# Side-chain changes in a minibinder against a Spirurina WH1 domain-containing protein

The target was a WH1 domain-containing protein from Spirurina.

Target sequence: MLNASENEILYSLLGHDCISLAAGVVQLLRADPHNARVWTRAHVGVVSLVKDYPKRSYFLRLYEIFKNKFVWEQMLYKNFRVSSTATCPNLLTFEGDECMYGLNFSDREEAINFKAHLDKRFEQEQKTGRCN

Starting minibinder: SADYAANAKPGSPEARLQLRAANGVVRSAAESRPPGEPLSEPFREFMRLLQETGDVAEAKRFFDANRNDPQLRRLESFLFN

In silico complex, binder last:
């Protein structure tokens, strides 16, 4: 879990018109472009599930908070969802814009909470889309 | 990719954050083992070095000296590439 100082830095990097719904310390993994069965390390930092009001969209955004640096994002497209296994709940995987990605959380509670927010958004999206 | 030890001053907030991530990677690898497979002695010692000392440089030296261990080799692409 992030402490108060770490959260303050994150909120500063998000900006006024964005809110963080969940956050955690992760290793971002990218599927190797030459061998999709192999992970390569992309970044280590703080991931946030961001509601971006100007863009009217949700994002996964990754920050190197002690370098004040935004380093990666993924927009949550329609029907976006993450996968995990019961034996490795800290690793959330998903199809991203370029390849398969993995968020390898440092803390189990962070991973569970982050996935719960993503699942809640997915459920709300299904309910709204099905009512149309 | 950069080594965890090579990119941050020991004891800095950045180093502590990277150590948190590294410990998570090691824990996830231990949990992902086939059912009934015990942790190897080198894997247990590597995990202990990271968790108890927080000395990434010492843990990396231990890792490099014990790369023959199949369980440790699986960590290489996650920690050191």
């Amino acid at each position: 879990m992030l402490n108060a100082s770490e959260n303050e830095i994150l909120y500063s990097l998000l900006g006024h018109d964005c809110i963080s719904l969940a956050a955690g310390v992760v290793q971002l993994l990218r599927a190797d472009p030459h061998n999709a069965r192999v992970w390569t390390r992309a970044h280590v930092g703080v991931v946030s599930l961001v509601k971006d009001y100007p863009k009217r969209s949700y994002f996964l955004r990754l920050y190197e908070i002690f370098k004040n640096k935004f380093v990666w994002e993924q927009m949550l497209y329609k029907n976006f969802r993450v996968s995990s296994t019961a034996t490795c709940p800290n690793l959330l995987t998903f199809e991203g814009d370029e390849c398969m990605y993995g968020l390898n959380f440092s803390d189990r509670e962070e991973a569970i909470n982050f996935k719960a927010h993503l699942d809640k958004r997915f459920e709300q999206e299904q309910k709204t889309g099905r009512c149309n | 990719s950069a080594d965890y030890a090579a990119n941050a001053k020991p004891g800095s907030p950045e180093a502590r954050l990277q150590l948190r991530a590294a410990n998570g990677v090691v824990r996830s690898a231990a949990e992902s083992r086939p059912p009934g497979e015990p942790l190897s002695e080198p894997f247990r010692e590597f995990m202990r070095l990271l968790q108890e000392t927080g000395d990434v440089a010492e843990a990396k030296r231990f890792f490099d000296a014990n790369r023959n261990d199949p369980q440790l080799r699986r960590l290489e692409s996650f920690l050191f590439n």

All structures and changes in binding described here were predicted by computation, and none was measured.

## 1. A2F+L17Q

Against the target, the A2F+L17Q variant was predicted to perform far worse than the starting design, which remained the template (the best design so far). Binder A2, in the N-terminal loop, had formed a backbone hydrogen bond to target R41, while L17 in helix 1 lay against target V25, I65 and F66. The variant could not be placed reliably. A polar amide probably suited that hydrophobic patch poorly, although A2F may also have contributed.

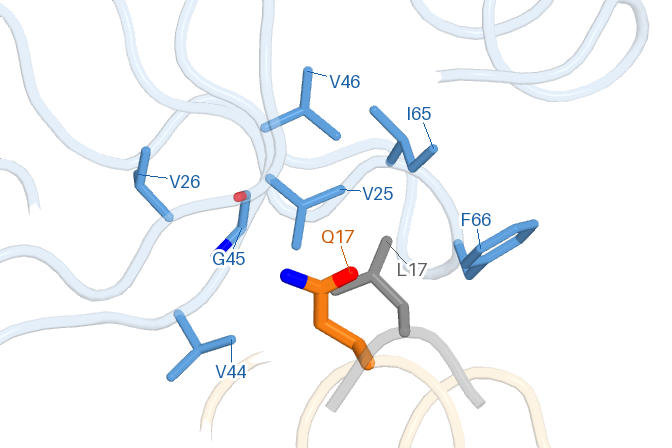
L17Q, laid onto the earlier pose near target V25, I65 and F66, with the old side chain gray, the new one orange and target residues blue. Throughout, dashed lines are the polar contacts of just the one model drawn; the discussion ignores those that don't recur across predictions.

## 2. V25F

One would expect the V25F variant to bind more tightly than the template. In helix 1, the binder's valine had rested only on target Q27, whereas phenylalanine spread across V26, Q27, V44, F105 and S106. The pose shifted, bringing binder A21 against target V25 and breaking hydrogen bonds from binder R27 and F78. The ring's broad packing apparently outweighed those losses, and V25F entered the template.

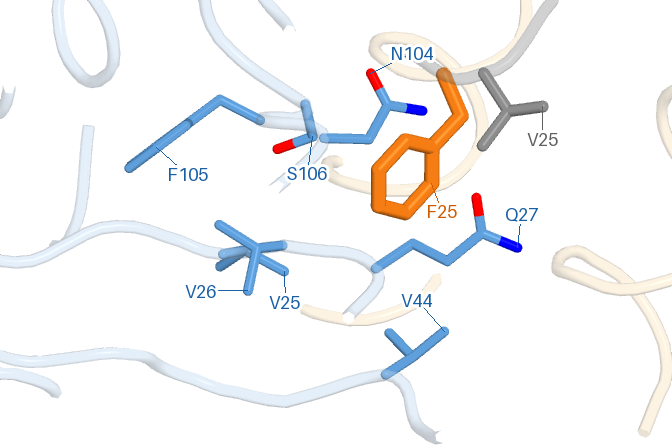
V25F beside target V26, Q27, V44, F105 and S106.

## 3. A21F+F25L

A21F+F25L, when placed in the template, shifted predicted binding unfavorably. Binder F21, a helical turn earlier, took over much of the surface that F25 had covered, leaving L25 with only target S106. The binder moved, and its L17 lost target I65. The ring seemed less useful when presented from position 21, though the changes were not separated.

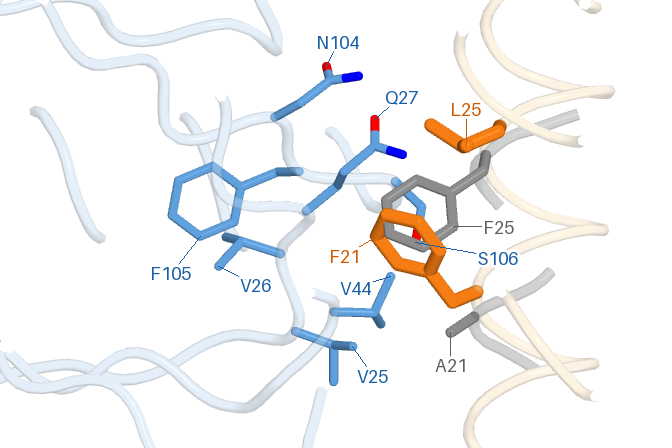
A21F+F25L near target V25, V26, Q27, V44 and S106.

## 4. Y4P+F25S

The Y4P+F25S mutant was expected to bind far less avidly than the template. No dependable pose emerged. Binder Y4, in the N-terminal loop, had no stable target contact in the template, whereas F25 was extensively packed. Shrinking that ring to a small polar group was the likelier cause, although proline could also have altered the loop.

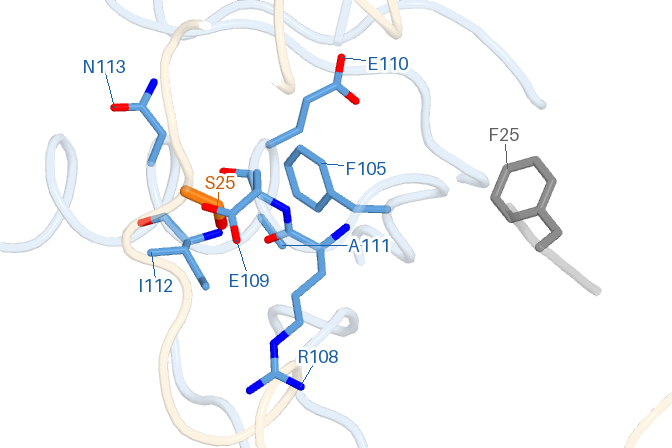
F25S, laid onto the earlier pose, with target F105 and R108 to N113.

## 5. M47Q+E76A

The M47Q+E76A variant was predicted to perform better against the target than the template, and both changes were kept. Neither binder position, in helices 2 and 4 respectively, held a steady target contact before or after. Binder S28 gained a hydrogen bond to target N90, but that bond had also appeared in step 3, so the contacts did not readily explain the gain.

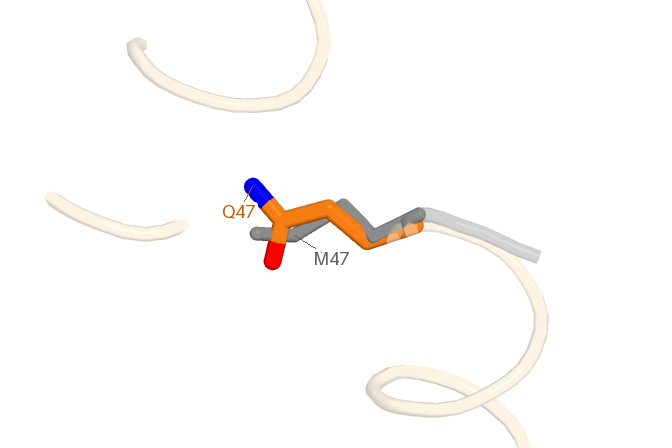
M47Q, with no target residue close enough to be drawn.

## 6. R20N+E31Q

One would expect R20N+E31Q to bind much more weakly than the template. Binder R20, in helix 1, had formed a salt bridge with target E6, which the shorter, neutral asparagine could not preserve. Further along the helix, position 31 exchanged a marginal contact with target R108 for one with T87. Binder R16 paired with E6 instead, apparently without making up the loss.

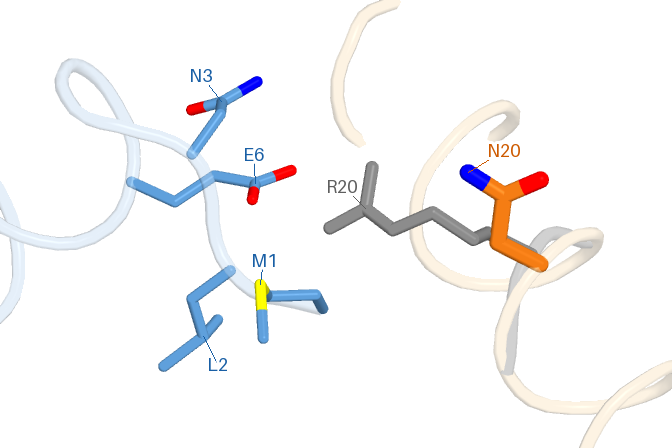
R20N near target M1, L2, N3 and E6.

## 7. E31Q

E31Q alone, placed in the template, moved predicted binding in an unfavorable direction. The binder's glutamate had only grazed target R108, and glutamine made no lasting contact. Opposite charges attract even without close packing, which may explain the cost. The milder decline here suggested that R20N had added its own penalty in step 6.

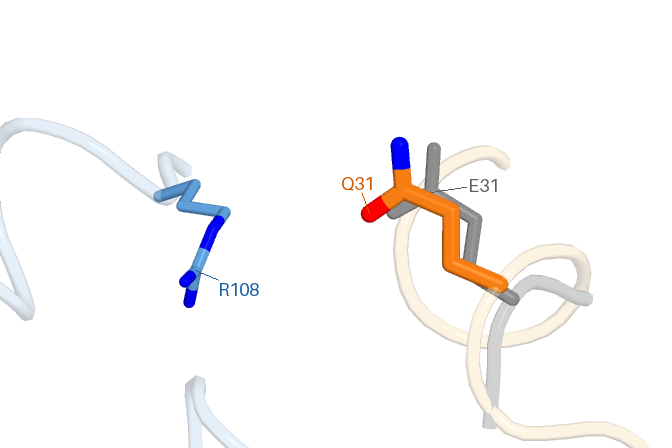
E31Q beside target R108.

## 8. G54V+S77P

The G54V+S77P mutant was expected to bind more avidly than the template, and replaced it. Neither loop position engaged the target steadily, before or after. Nearby in the C-terminal tail, however, binder F78 now packed against target R41 and A42, and N81 hydrogen-bonded to H43. Proline restricts the backbone and may have organized this tail, but its effect was not isolated from that of G54V.

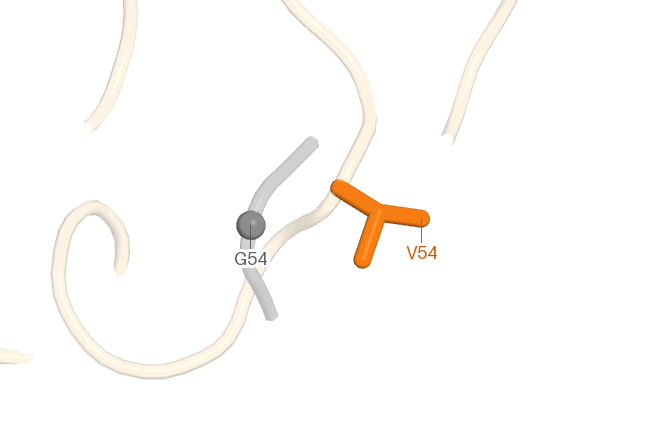
G54V, with the old binder laid onto the new pose and no target residue close enough to be drawn.

## 9. E14Q+S32P

Against the target, E14Q+S32P was predicted to fare far worse than the template. Binder Q14 still lay against target F66 but lacked the glutamate's salt bridge to K67. Binder S32 had hydrogen-bonded to the backbone of target T87, which P32 merely brushed. Both changes removed a polar interaction, and proline may also have distorted helix 1.

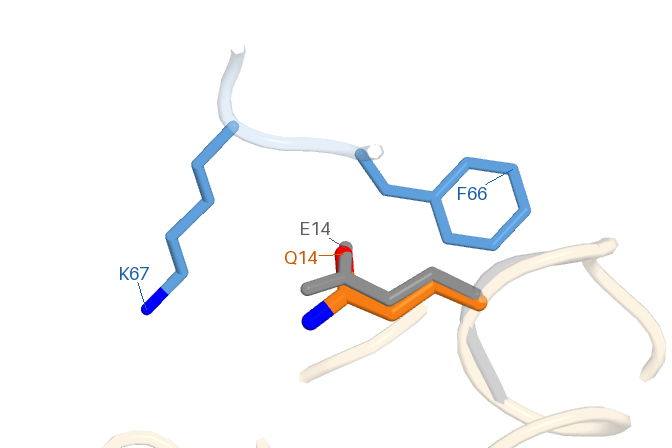
E14Q beside target F66 and K67.

## 10. N81Q

One would expect the N81Q variant to hold the target more weakly than the template did. The binder's terminal asparagine had packed on target H43 and V44, hydrogen-bonding to H43 and the V44 backbone. Glutamine kept none of this. It offers the same amide on a chain one methylene longer, so the site appeared sensitive to geometry.

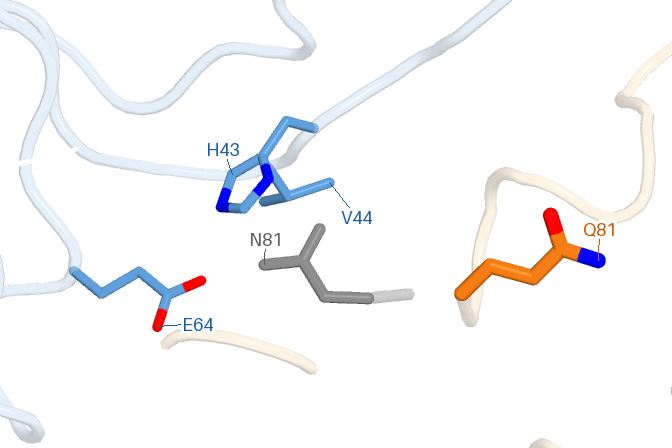
N81Q near target H43, V44 and E64.

## 11. Q18E+F25Q

Q18E+F25Q, introduced into the template, shifted predicted binding sharply for the worse. Binder Q25 hydrogen-bonded to target N104 and the F105 backbone, but of the ring's packing partners retained only Q27. The pose changed, and binder position 18 in helix 1 moved from the fringe of target K67 onto V44. Hydrogen bonds seemed a poor substitute for the ring, though a charge beside valine may also have been costly.

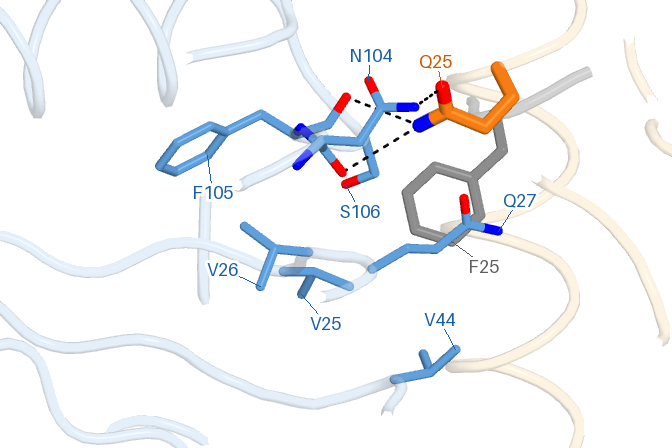
F25Q among target Q27, V44, N104 and F105.

## 12. F25W+L79A

The F25W+L79A mutant was expected to bind less avidly than the template. Binder W25 covered much the same surface as phenylalanine and added a hydrogen bond to the backbone of target N104. Position 79 in the tail made only glancing contacts either way, but neighboring F78 lost its packing on target R41 and A42. Either the bulkier ring or the trimmed tail could have been responsible.

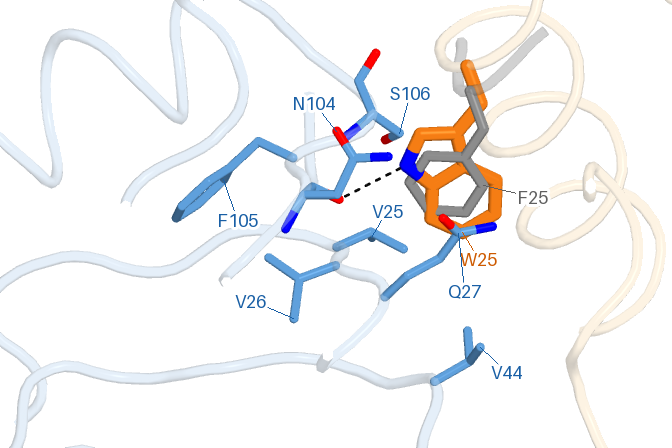
F25W among target V25, V26, Q27, V44, N104 and S106.

## 13. N81T

Against the target, the N81T variant was predicted to perform worse than the template. Threonine only skimmed target A42, giving up the asparagine's interactions with H43 and V44, and binder F78 slipped off target R41. Together with step 10, this suggested that both the amide and its reach mattered.

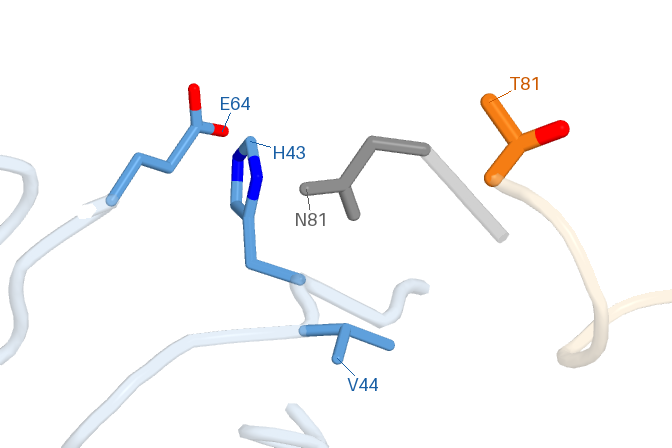
N81T near target H43, V44 and E64.

## 14. F25N+F78L

One would expect F25N+F78L to bind far more weakly than the template. Binder N25 traded the ring's packing for hydrogen bonds to target Q27 and N104. Binder L78 kept the backbone hydrogen bond to target Q27 but packed on L29 instead of R41 and A42, and the pose shifted. As in step 11, new polar contacts apparently could not repay the lost packing.

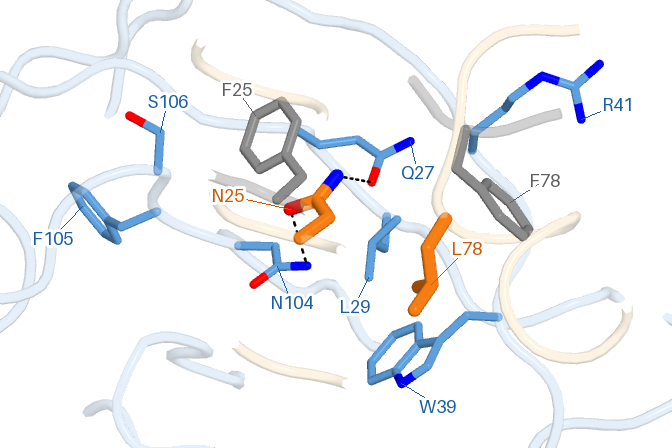
F25N+F78L near target Q27, L29, R41 and N104.

## 15. S32H+N81E

S32H+N81E, when placed in the template, produced a strongly unfavorable shift in predicted binding. Binder H32 preserved the hydrogen bond to the target's T87 backbone and added packing on T87 and C88. Binder E81 abandoned target H43 and V44, hardly reaching R41, while F25 also lost V44. The terminal change fitted the earlier losses at position 81, but a cost from histidine could not be excluded.

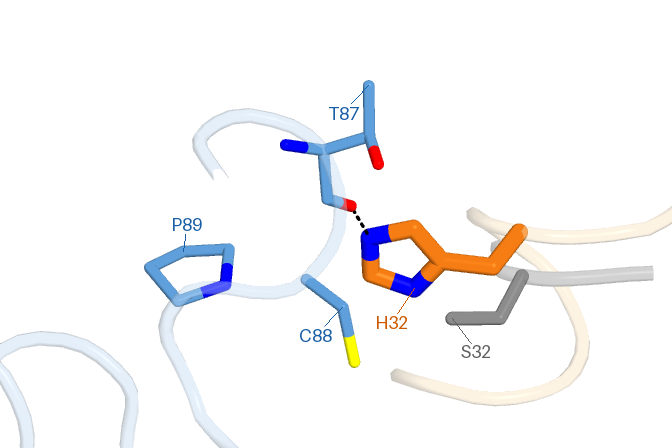
S32H beside target T87, C88 and P89.

## 16. L17V

The L17V mutant was expected to bind much less avidly than the template. The binder's leucine had packed on target I65 and F66, whereas valine lost I65 and lay against E6, V25 and F66. The pose shifted, undoing the packing of binder A21 and F78. Hydrophobicity alone thus seemed insufficient, since valine is shorter than leucine and less comfortable in a helix.

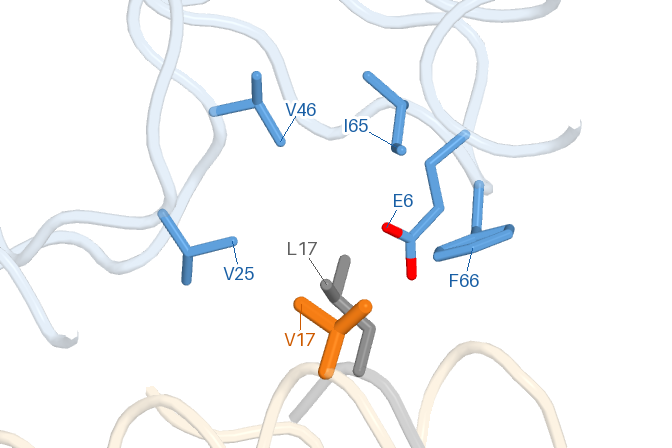
L17V near target E6, V25, I65 and F66.

## 17. F78L

Against the target, F78L alone was predicted to do worse than the template. The backbone hydrogen bond to target Q27 survived, but packing on R41 and A42 disappeared, as did the bond from binder N81 to target H43. A flat ring probably seated the tail better than leucine could. The larger decline in step 14 implied an additional cost from F25N.

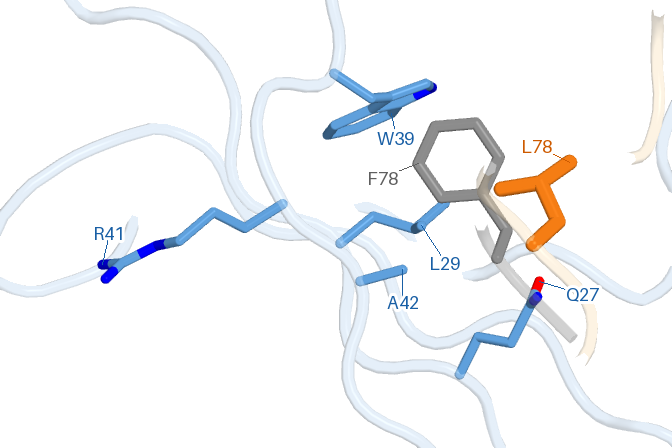
F78L near target Q27, R41 and A42.

## 18. E14S+F25I

One would expect E14S+F25I to bind far more weakly than the template. Binder S14 lost the salt bridge to target K67 and scarcely met F66. Binder I25, although hydrophobic, packed only on target Q27 and N104, and the pose moved. Both the missing charge and the reduced packing plausibly contributed.

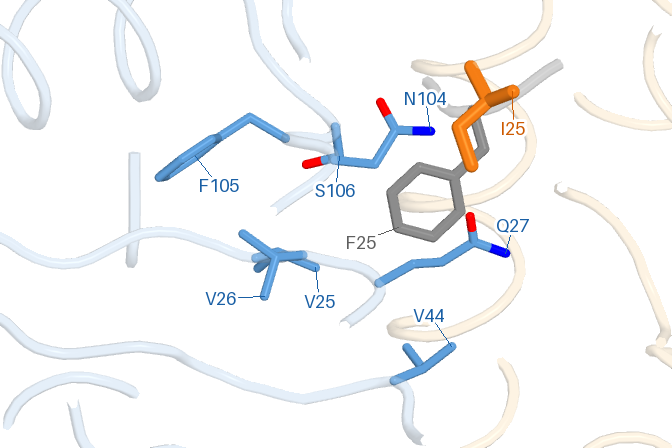
F25I among target V26, Q27, V44, N104 and F105.

## What the predictions favored

The best design was the template from step 8, carrying V25F, M47Q, G54V, E76A and S77P. Its interface was modelled with confidence, and it was predicted to bind far better than the starting design.

Final minibinder: SADYAANAKPGSPEARLQLRAANGFVRSAAESRPPGEPLSEPFREFQRLLQETVDVAEAKRFFDANRNDPQLRRLAPFLFN

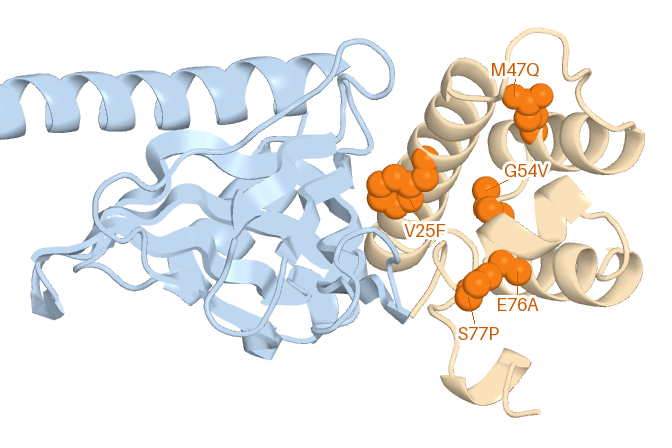
The final complex, with the target pale blue, the binder pale orange and side chains that differ from the start as orange spheres.

The predictions favored an interface carried by the binder's helix 1 and C-terminal tail. In the helix, they favored phenylalanine at position 25, lying across target V26, Q27, V44, F105 and S106, and leucine at position 17, against I65 and F66. Around these, binder R20 paired with target E6, and E31 lay near R108. Binder E14, facing target K67, and S32, bonded to the T87 backbone, also appeared worth keeping, although they were changed only in combinations. In the tail, the preference was for phenylalanine at position 78, against target R41 and A42, and asparagine at 81, against H43 and V44, possibly helped by proline at 77.

The predictions argued against smaller or polar residues at binder positions 17 and 25, against neutralizing the charges facing the target, and against replacing F78 or N81. New hydrogen bonds did not rescue variants that had given up the aromatic packing at position 25.